User: I have a 68-residue minibinder and its target, the Lj965 prophage protein from Lachnospiraceae.

Target: MHITSRADDTGRRCINILTQEEAEILLKALKESLVNFISIPDNGTNLDFKVKSNQPLEMFTINLYKGNIGKKYNIEARISKNNVRLLALHINATNKHYNPPELGGDLITGSHWHIYREGFNLAFAYPAKDIADKDFCENTLAFFREFNIIEVPKLSSQIDLLG

Starting binder: MTLPAMEADLRQRLAYVLAFERQQKRLAKSGDPIDQMNARGLKVKVARKMRELAAGFEELERRQRAAQ

How does it sit?

Model: The structures and effects I describe are computed predictions, plausible but not measured. The binder uses two helices. On the first, Y16 and F20 lie against the target's helix around R145 and the loop from N148 to V152, with D9, Q12 and Q23 alongside. The second touches the target's I25, L30 and Q55 and forms salt bridges with its K28, E32 and E151. Each trial changes the binder and is compared with the working design, the best so far.

User: What's the verdict on Y16V?

Model: Unfavourable, with much weaker predicted binding. The first-helix tyrosine rests against the target's L141, F144, R145, I150 and V152 and hydrogen-bonds to the backbone of R145 and I149. With valine, no reliable binding arrangement emerges, probably because it has neither the reach nor the hydroxyl.

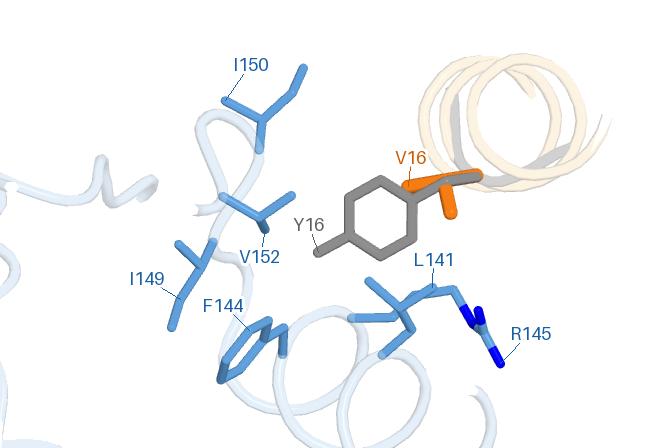
Y16V overlaid on the earlier pose near L141, F144, R145 and I150, with the old side chain gray, the new one orange and target residues blue. Throughout, dashed lines are the polar contacts of just the one model drawn; the discussion ignores those that don't recur across predictions.

User: How's binding affected by D35E?

Model: Very negatively, in the prediction. Glutamate keeps this second-helix salt bridge to the target's K28 and adds some packing against it. The contacts don't explain the loss.

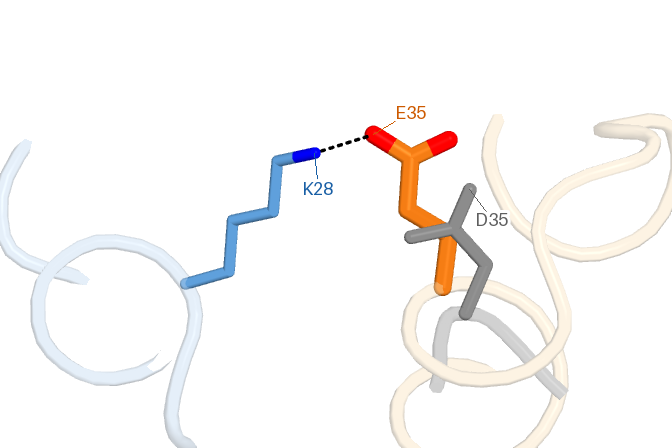
D35E beside the target's K28.

User: Could Q23T/K45L boost predicted affinity for the target?

Model: No, binding is predicted to drop sharply. The shorter threonine loses Q23's hydrogen bond to the target's N148. Leucine still touches the target's I150 but cannot reproduce K45's salt bridge with E32. Either loss could be responsible.

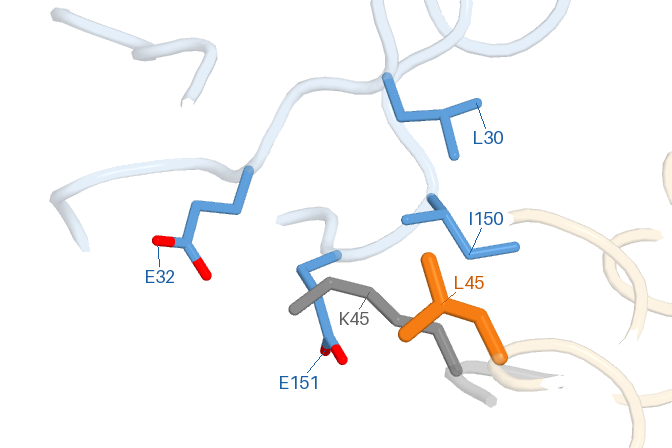
K45L among the target's L30, E32, I150 and E151.

User: Is the I34F/L42Y variant a weaker or stronger partner?

Model: Much weaker, by prediction. On the second helix, I34 meets the target's I25, and L42 its L30. The variant has no dependable docked position. Aromatic rings may be too bulky here, though the pair doesn't reveal which matters.

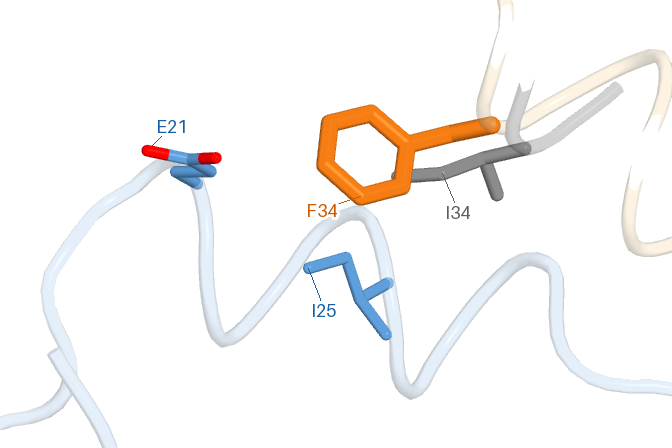
I34F overlaid on the earlier pose, near the target's E21 and I25.

User: Would M1N hurt how this binder sticks?

Model: No, no real effect is expected. At the binder's tip, methionine only grazes the target's Q158, and asparagine only grazes G163, so little seems at stake. The starting sequence remains the working design.

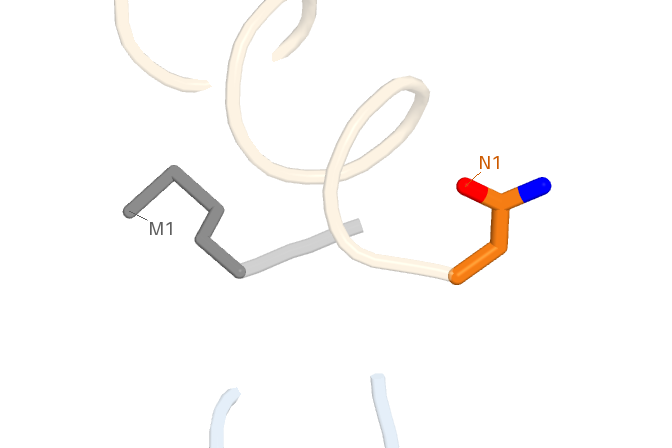
M1N, with the old binder overlaid on the new pose and no target residue close enough to draw.

User: What's the verdict on D9Q/M37S?

Model: Unfavourable, with weaker binding expected. Neutral glutamine gives up D9's salt bridge to the target's K154, and little serine hardly reaches the target's Q55, where M37 rested. The binder's A19 also loses touch with R145. Any of these could contribute.

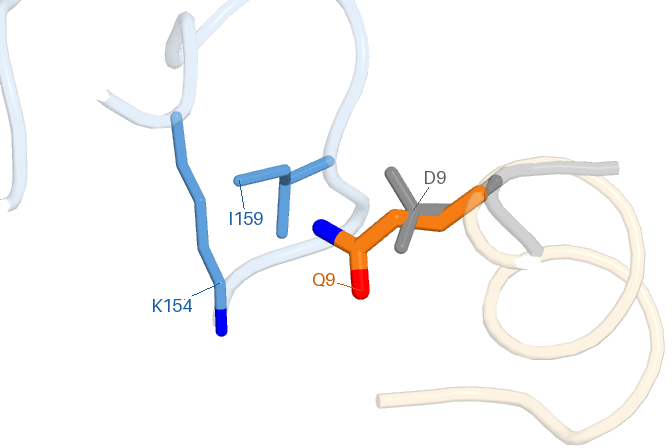
D9Q near the target's K154 and I159.

User: How's binding affected by Y16H?

Model: Very negatively, the model suggests, with no convincing placement on the target. Histidine is aromatic and can hydrogen-bond, but it is shorter and more polar than tyrosine. It probably cannot both cover the target's hydrophobic patch and reach the backbone.

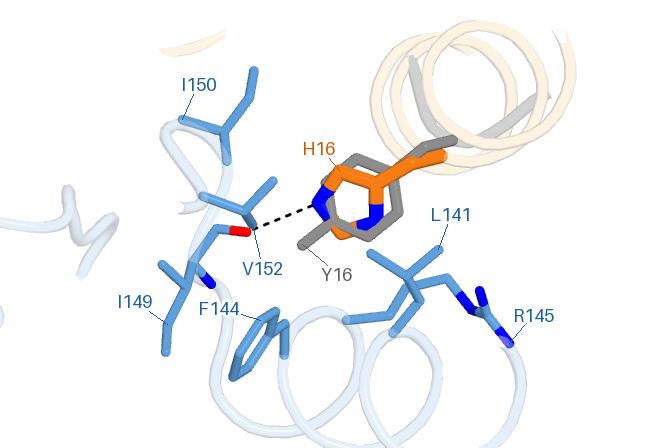
Y16H among the target's L141, F144, R145, I149, I150 and V152.

User: Could R13Q/Q23K boost predicted affinity?

Model: Yes, it is predicted to boost binding, and it becomes the working design. Position 13 only brushes the target's K154 before and after. K23 keeps the hydrogen bond to the target's N148 and adds one to the backbone of R145, while the binder's K49 gains packing on I150. Lysine's long, amine-tipped chain suits a backbone carbonyl, but removing a positive charge near K154 might also help.

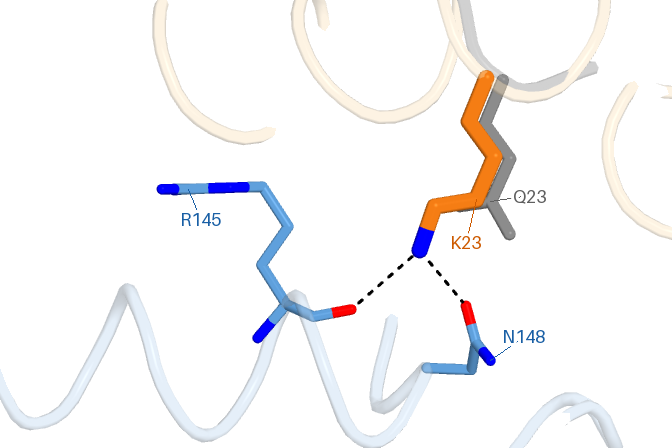
Q23K with the target's R145 and N148.

User: Is the Y16F/F20W variant a weaker or stronger partner?

Model: Far weaker, it appears from the model. W20 touches the same target residues as F20, but F16, lacking a hydroxyl, loses the backbone hydrogen bonds and the contact with I150. The binder's K23 and K49 lose their recent gains, although its N38 and L42 pick up some packing. The missing hydroxyl is a plausible cause, but tryptophan's bulk could share the blame.

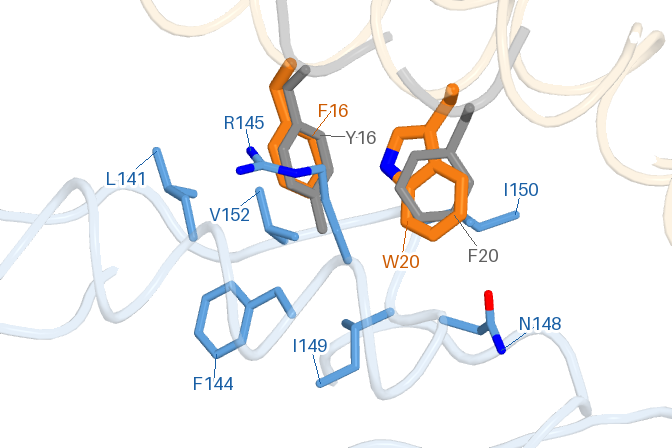
Y16F/F20W against the target's L141, F144, R145, N148 and I150.

User: Would G41Q/M50L hurt how it sticks?

Model: No, the predicted effect is negligible, and neither change is kept. On the second helix, G41 skims the target's L30, whereas glutamine leans on its Q55, apparently to little benefit. Position 50 has no lasting target contact either way.

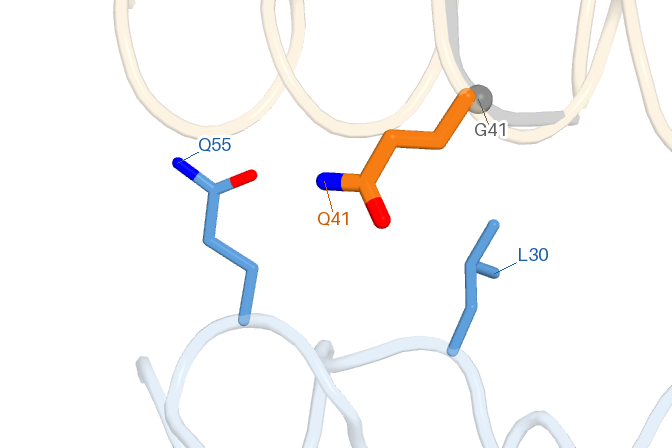
G41Q near the target's L30 and Q55.

User: What's the verdict on Q13M/K23N?

Model: Unfavourable: predicted binding weakens. Methionine gains hydrophobic contact with the target's L141 and V152, and the binder's K49 adds packing on E151. But the short asparagine scarcely reaches the target's N148 and loses lysine's hydrogen bonds. That loss may outweigh the added packing.

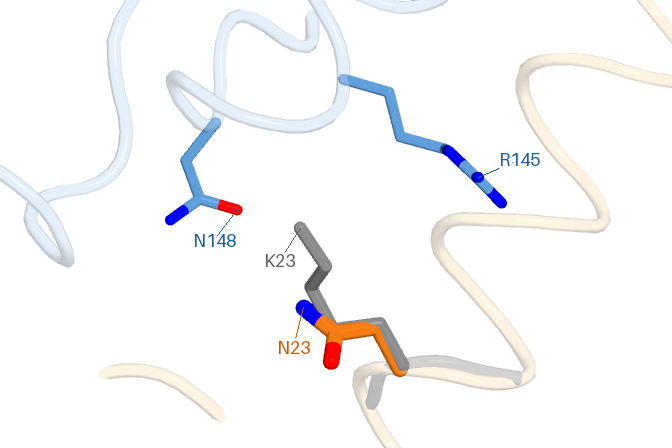
K23N near the target's R145 and N148.

User: How's binding affected by N38I/G41Y?

Model: Very negatively, as modelled, with no trustworthy complex. The binder's N38 hydrogen-bonds to the backbone of the target's K28, which isoleucine's side chain cannot do. Tyrosine also puts a large ring where glycine sat near the target's L30. Lost bonding, crowding or both could be the cause.

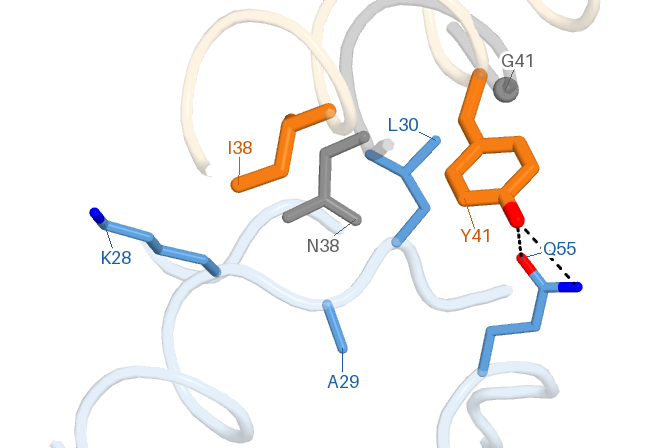
N38I/G41Y by the target's K28, A29, L30 and Q55.

User: Could Y16R/K45L boost predicted affinity?

Model: No, it is expected to reduce binding greatly. Arginine trades tyrosine's packing and backbone bonds for a salt bridge with the target's E151, while L45 touches the target's E32 without any charge pairing. The binder shifts: its I34 and M37 gain contacts, but D9, Q12 and F20 let go of the target's K154, L141 and R145, respectively. This fits Y16 being an anchor, though K45L may contribute.

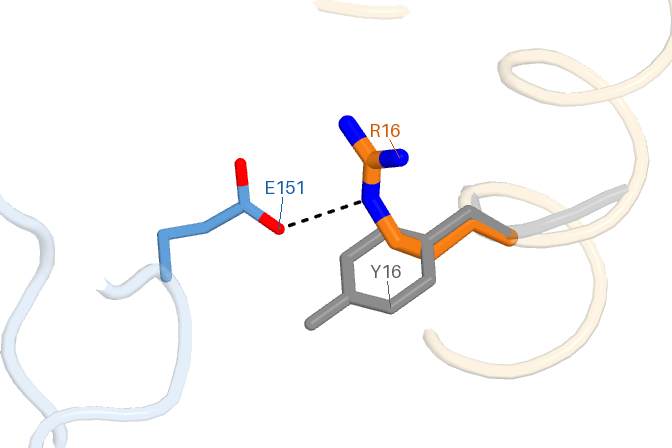
Y16R and the target's E151, with the old binder overlaid on the new pose.

User: Is the L42H/R48H variant a weaker or stronger partner?

Model: Much weaker, in the prediction, and its placement is uncertain. A polar ring replaces the leucine against the target's hydrophobic L30, and a short, mostly neutral histidine replaces the arginine paired with its E151. Both look like poorer matches, but their effects can't be separated.

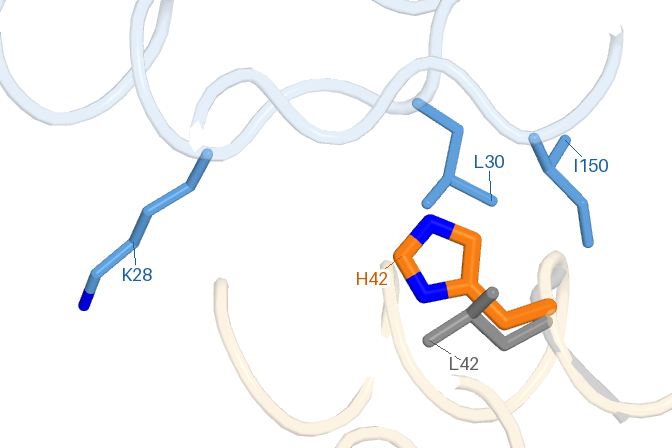
L42H overlaid on the earlier pose, near the target's K28, L30 and I150.

User: Would F20Y/V44R hurt how it sticks?

Model: Yes, it's predicted to hurt badly. Y20 keeps phenylalanine's packing and adds hydrogen bonds to the target backbone at F144, R145 and I149. However, the binder's Y16 and K23 lose their bonds to R145, and its L42 moves from L30 to I150. The new hydroxyl may compete for backbone that is already satisfied. Position 44 stays clear of the target, though an indirect effect of arginine is possible.

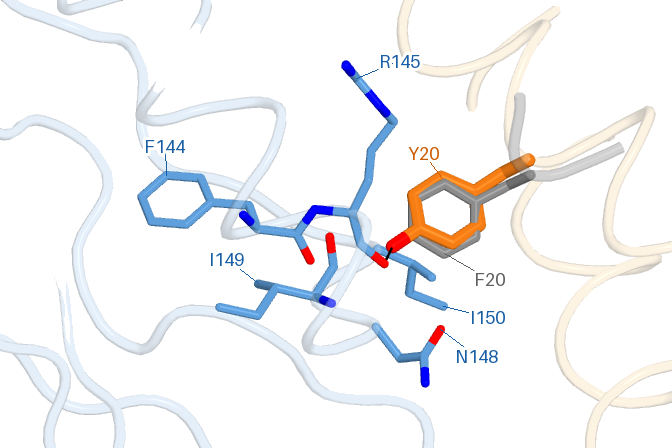
F20Y against the target's F144, R145, N148, I149 and I150.

User: What's the verdict on L27W?

Model: Favourable: predicted binding improves, and the working design takes this change. The first-helix leucine has no persistent target contact, whereas tryptophan spans the target's K28, L30 and N148. Its broad ring seems to fill unused space, more than making up for the binder's N38 losing its hydrogen bond to the K28 backbone.

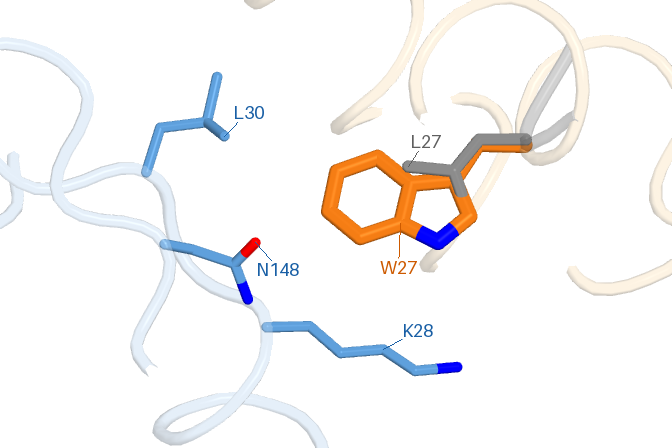
L27W with the target's K28, L30 and N148.

User: How's binding affected by T2N/M37F?

Model: Positively, by prediction, so both changes carry forward. M37 by now only brushes the target's Q55, and phenylalanine settles against it. The binder's I34 and K45 also gain contact with the target's E24 and L30, respectively. Near the binder's tip, N2 loses T2's backbone hydrogen bond to the target's L162. Fuller packing along the second helix may explain the gain, but neither change is tested alone.

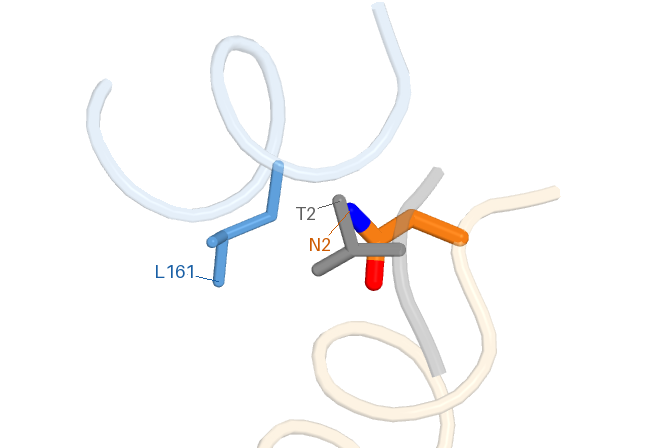
T2N near the target's L161.

User: Could W27F boost predicted affinity?

Model: No, predicted binding falls substantially. Phenylalanine loses tryptophan's hold on the target's K28, L30 and N148, and the binder's K45 comes off L30. The binder's N38 regains its backbone bond, apparently without compensating. Since leucine also falls short here, size and reach seem to matter more than aromaticity alone.

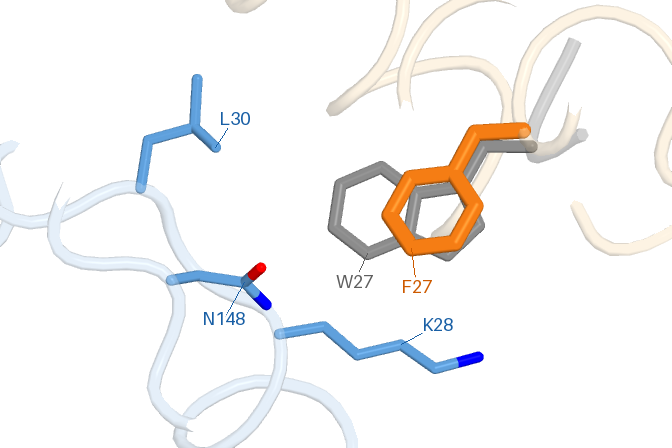
W27F near the target's K28, L30 and N148.

User: Is the Q13N variant a weaker or stronger partner?

Model: Apparently neither, in the model, so Q13 stays. Asparagine loses glutamine's faint contact with the target's K154, and the binder's Y16 loses its packing on I150, with little predicted consequence.

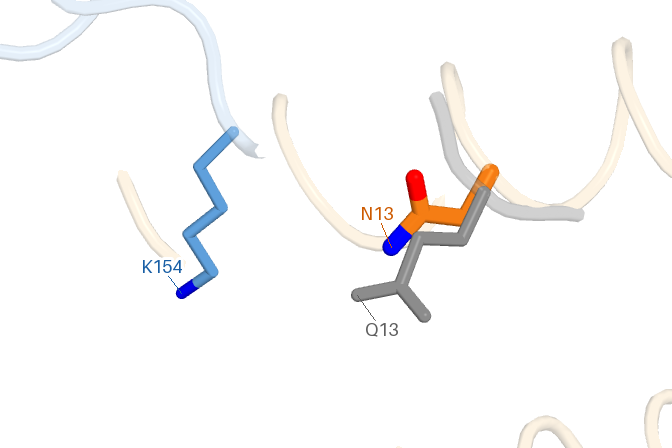
Q13N near the target's K154.

User: Which design comes out best overall?

Model: The one carrying T2N/R13Q/Q23K/L27W/M37F. Its predicted binding is far better than the start's, and its interface is modelled with confidence.

Final binder: MNLPAMEADLRQQLAYVLAFERKQKRWAKSGDPIDQFNARGLKVKVARKMRELAAGFEELERRQRAAQ

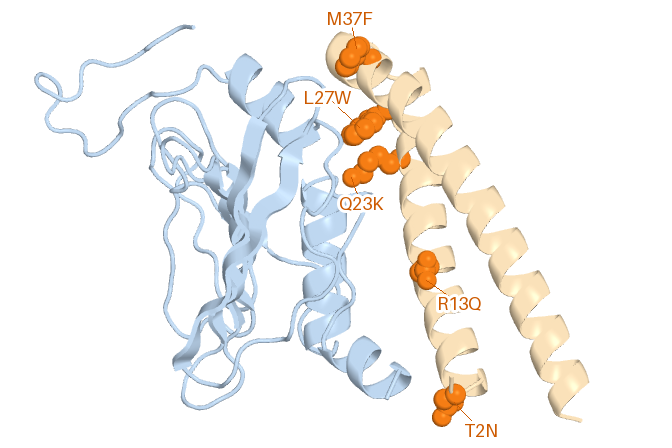
The final complex, with the target pale blue, the binder pale orange and the side chains that differ from the start as orange spheres.

User: So what does this target want from a binder?

Model: The predictions favour tyrosine at binder position 16, packing around the target's L141, F144 and V152 while hydrogen-bonding to its backbone. Beside it, they favour phenylalanine at 20 and a long hydrogen-bond donor, lysine, at 23, reaching the target's R145 and N148. Position 27 wants tryptophan, large enough to span the target's K28, L30 and N148.

On the second helix, the favoured design has aliphatic I34 and L42 against the target's I25 and L30, F37 against Q55, and K45 against L30 and I150. Complementary charges complete the interface: the binder's D9 pairs with K154, D32 and D35 with K28, and R48 and K49 with E151. Much of this support comes from paired changes or contacts alone, so individual contributions are less certain.

The predictions argue against replacing Y16, shrinking W27 or lengthening D35. More tentatively, they disfavour short side chains at 23, larger ones at 20, and removing those charges. Positions 1, 13 and 50 look more forgiving. Extra contacts do not guarantee better predicted binding, especially when they displace the hydrogen bonds around the target's R145.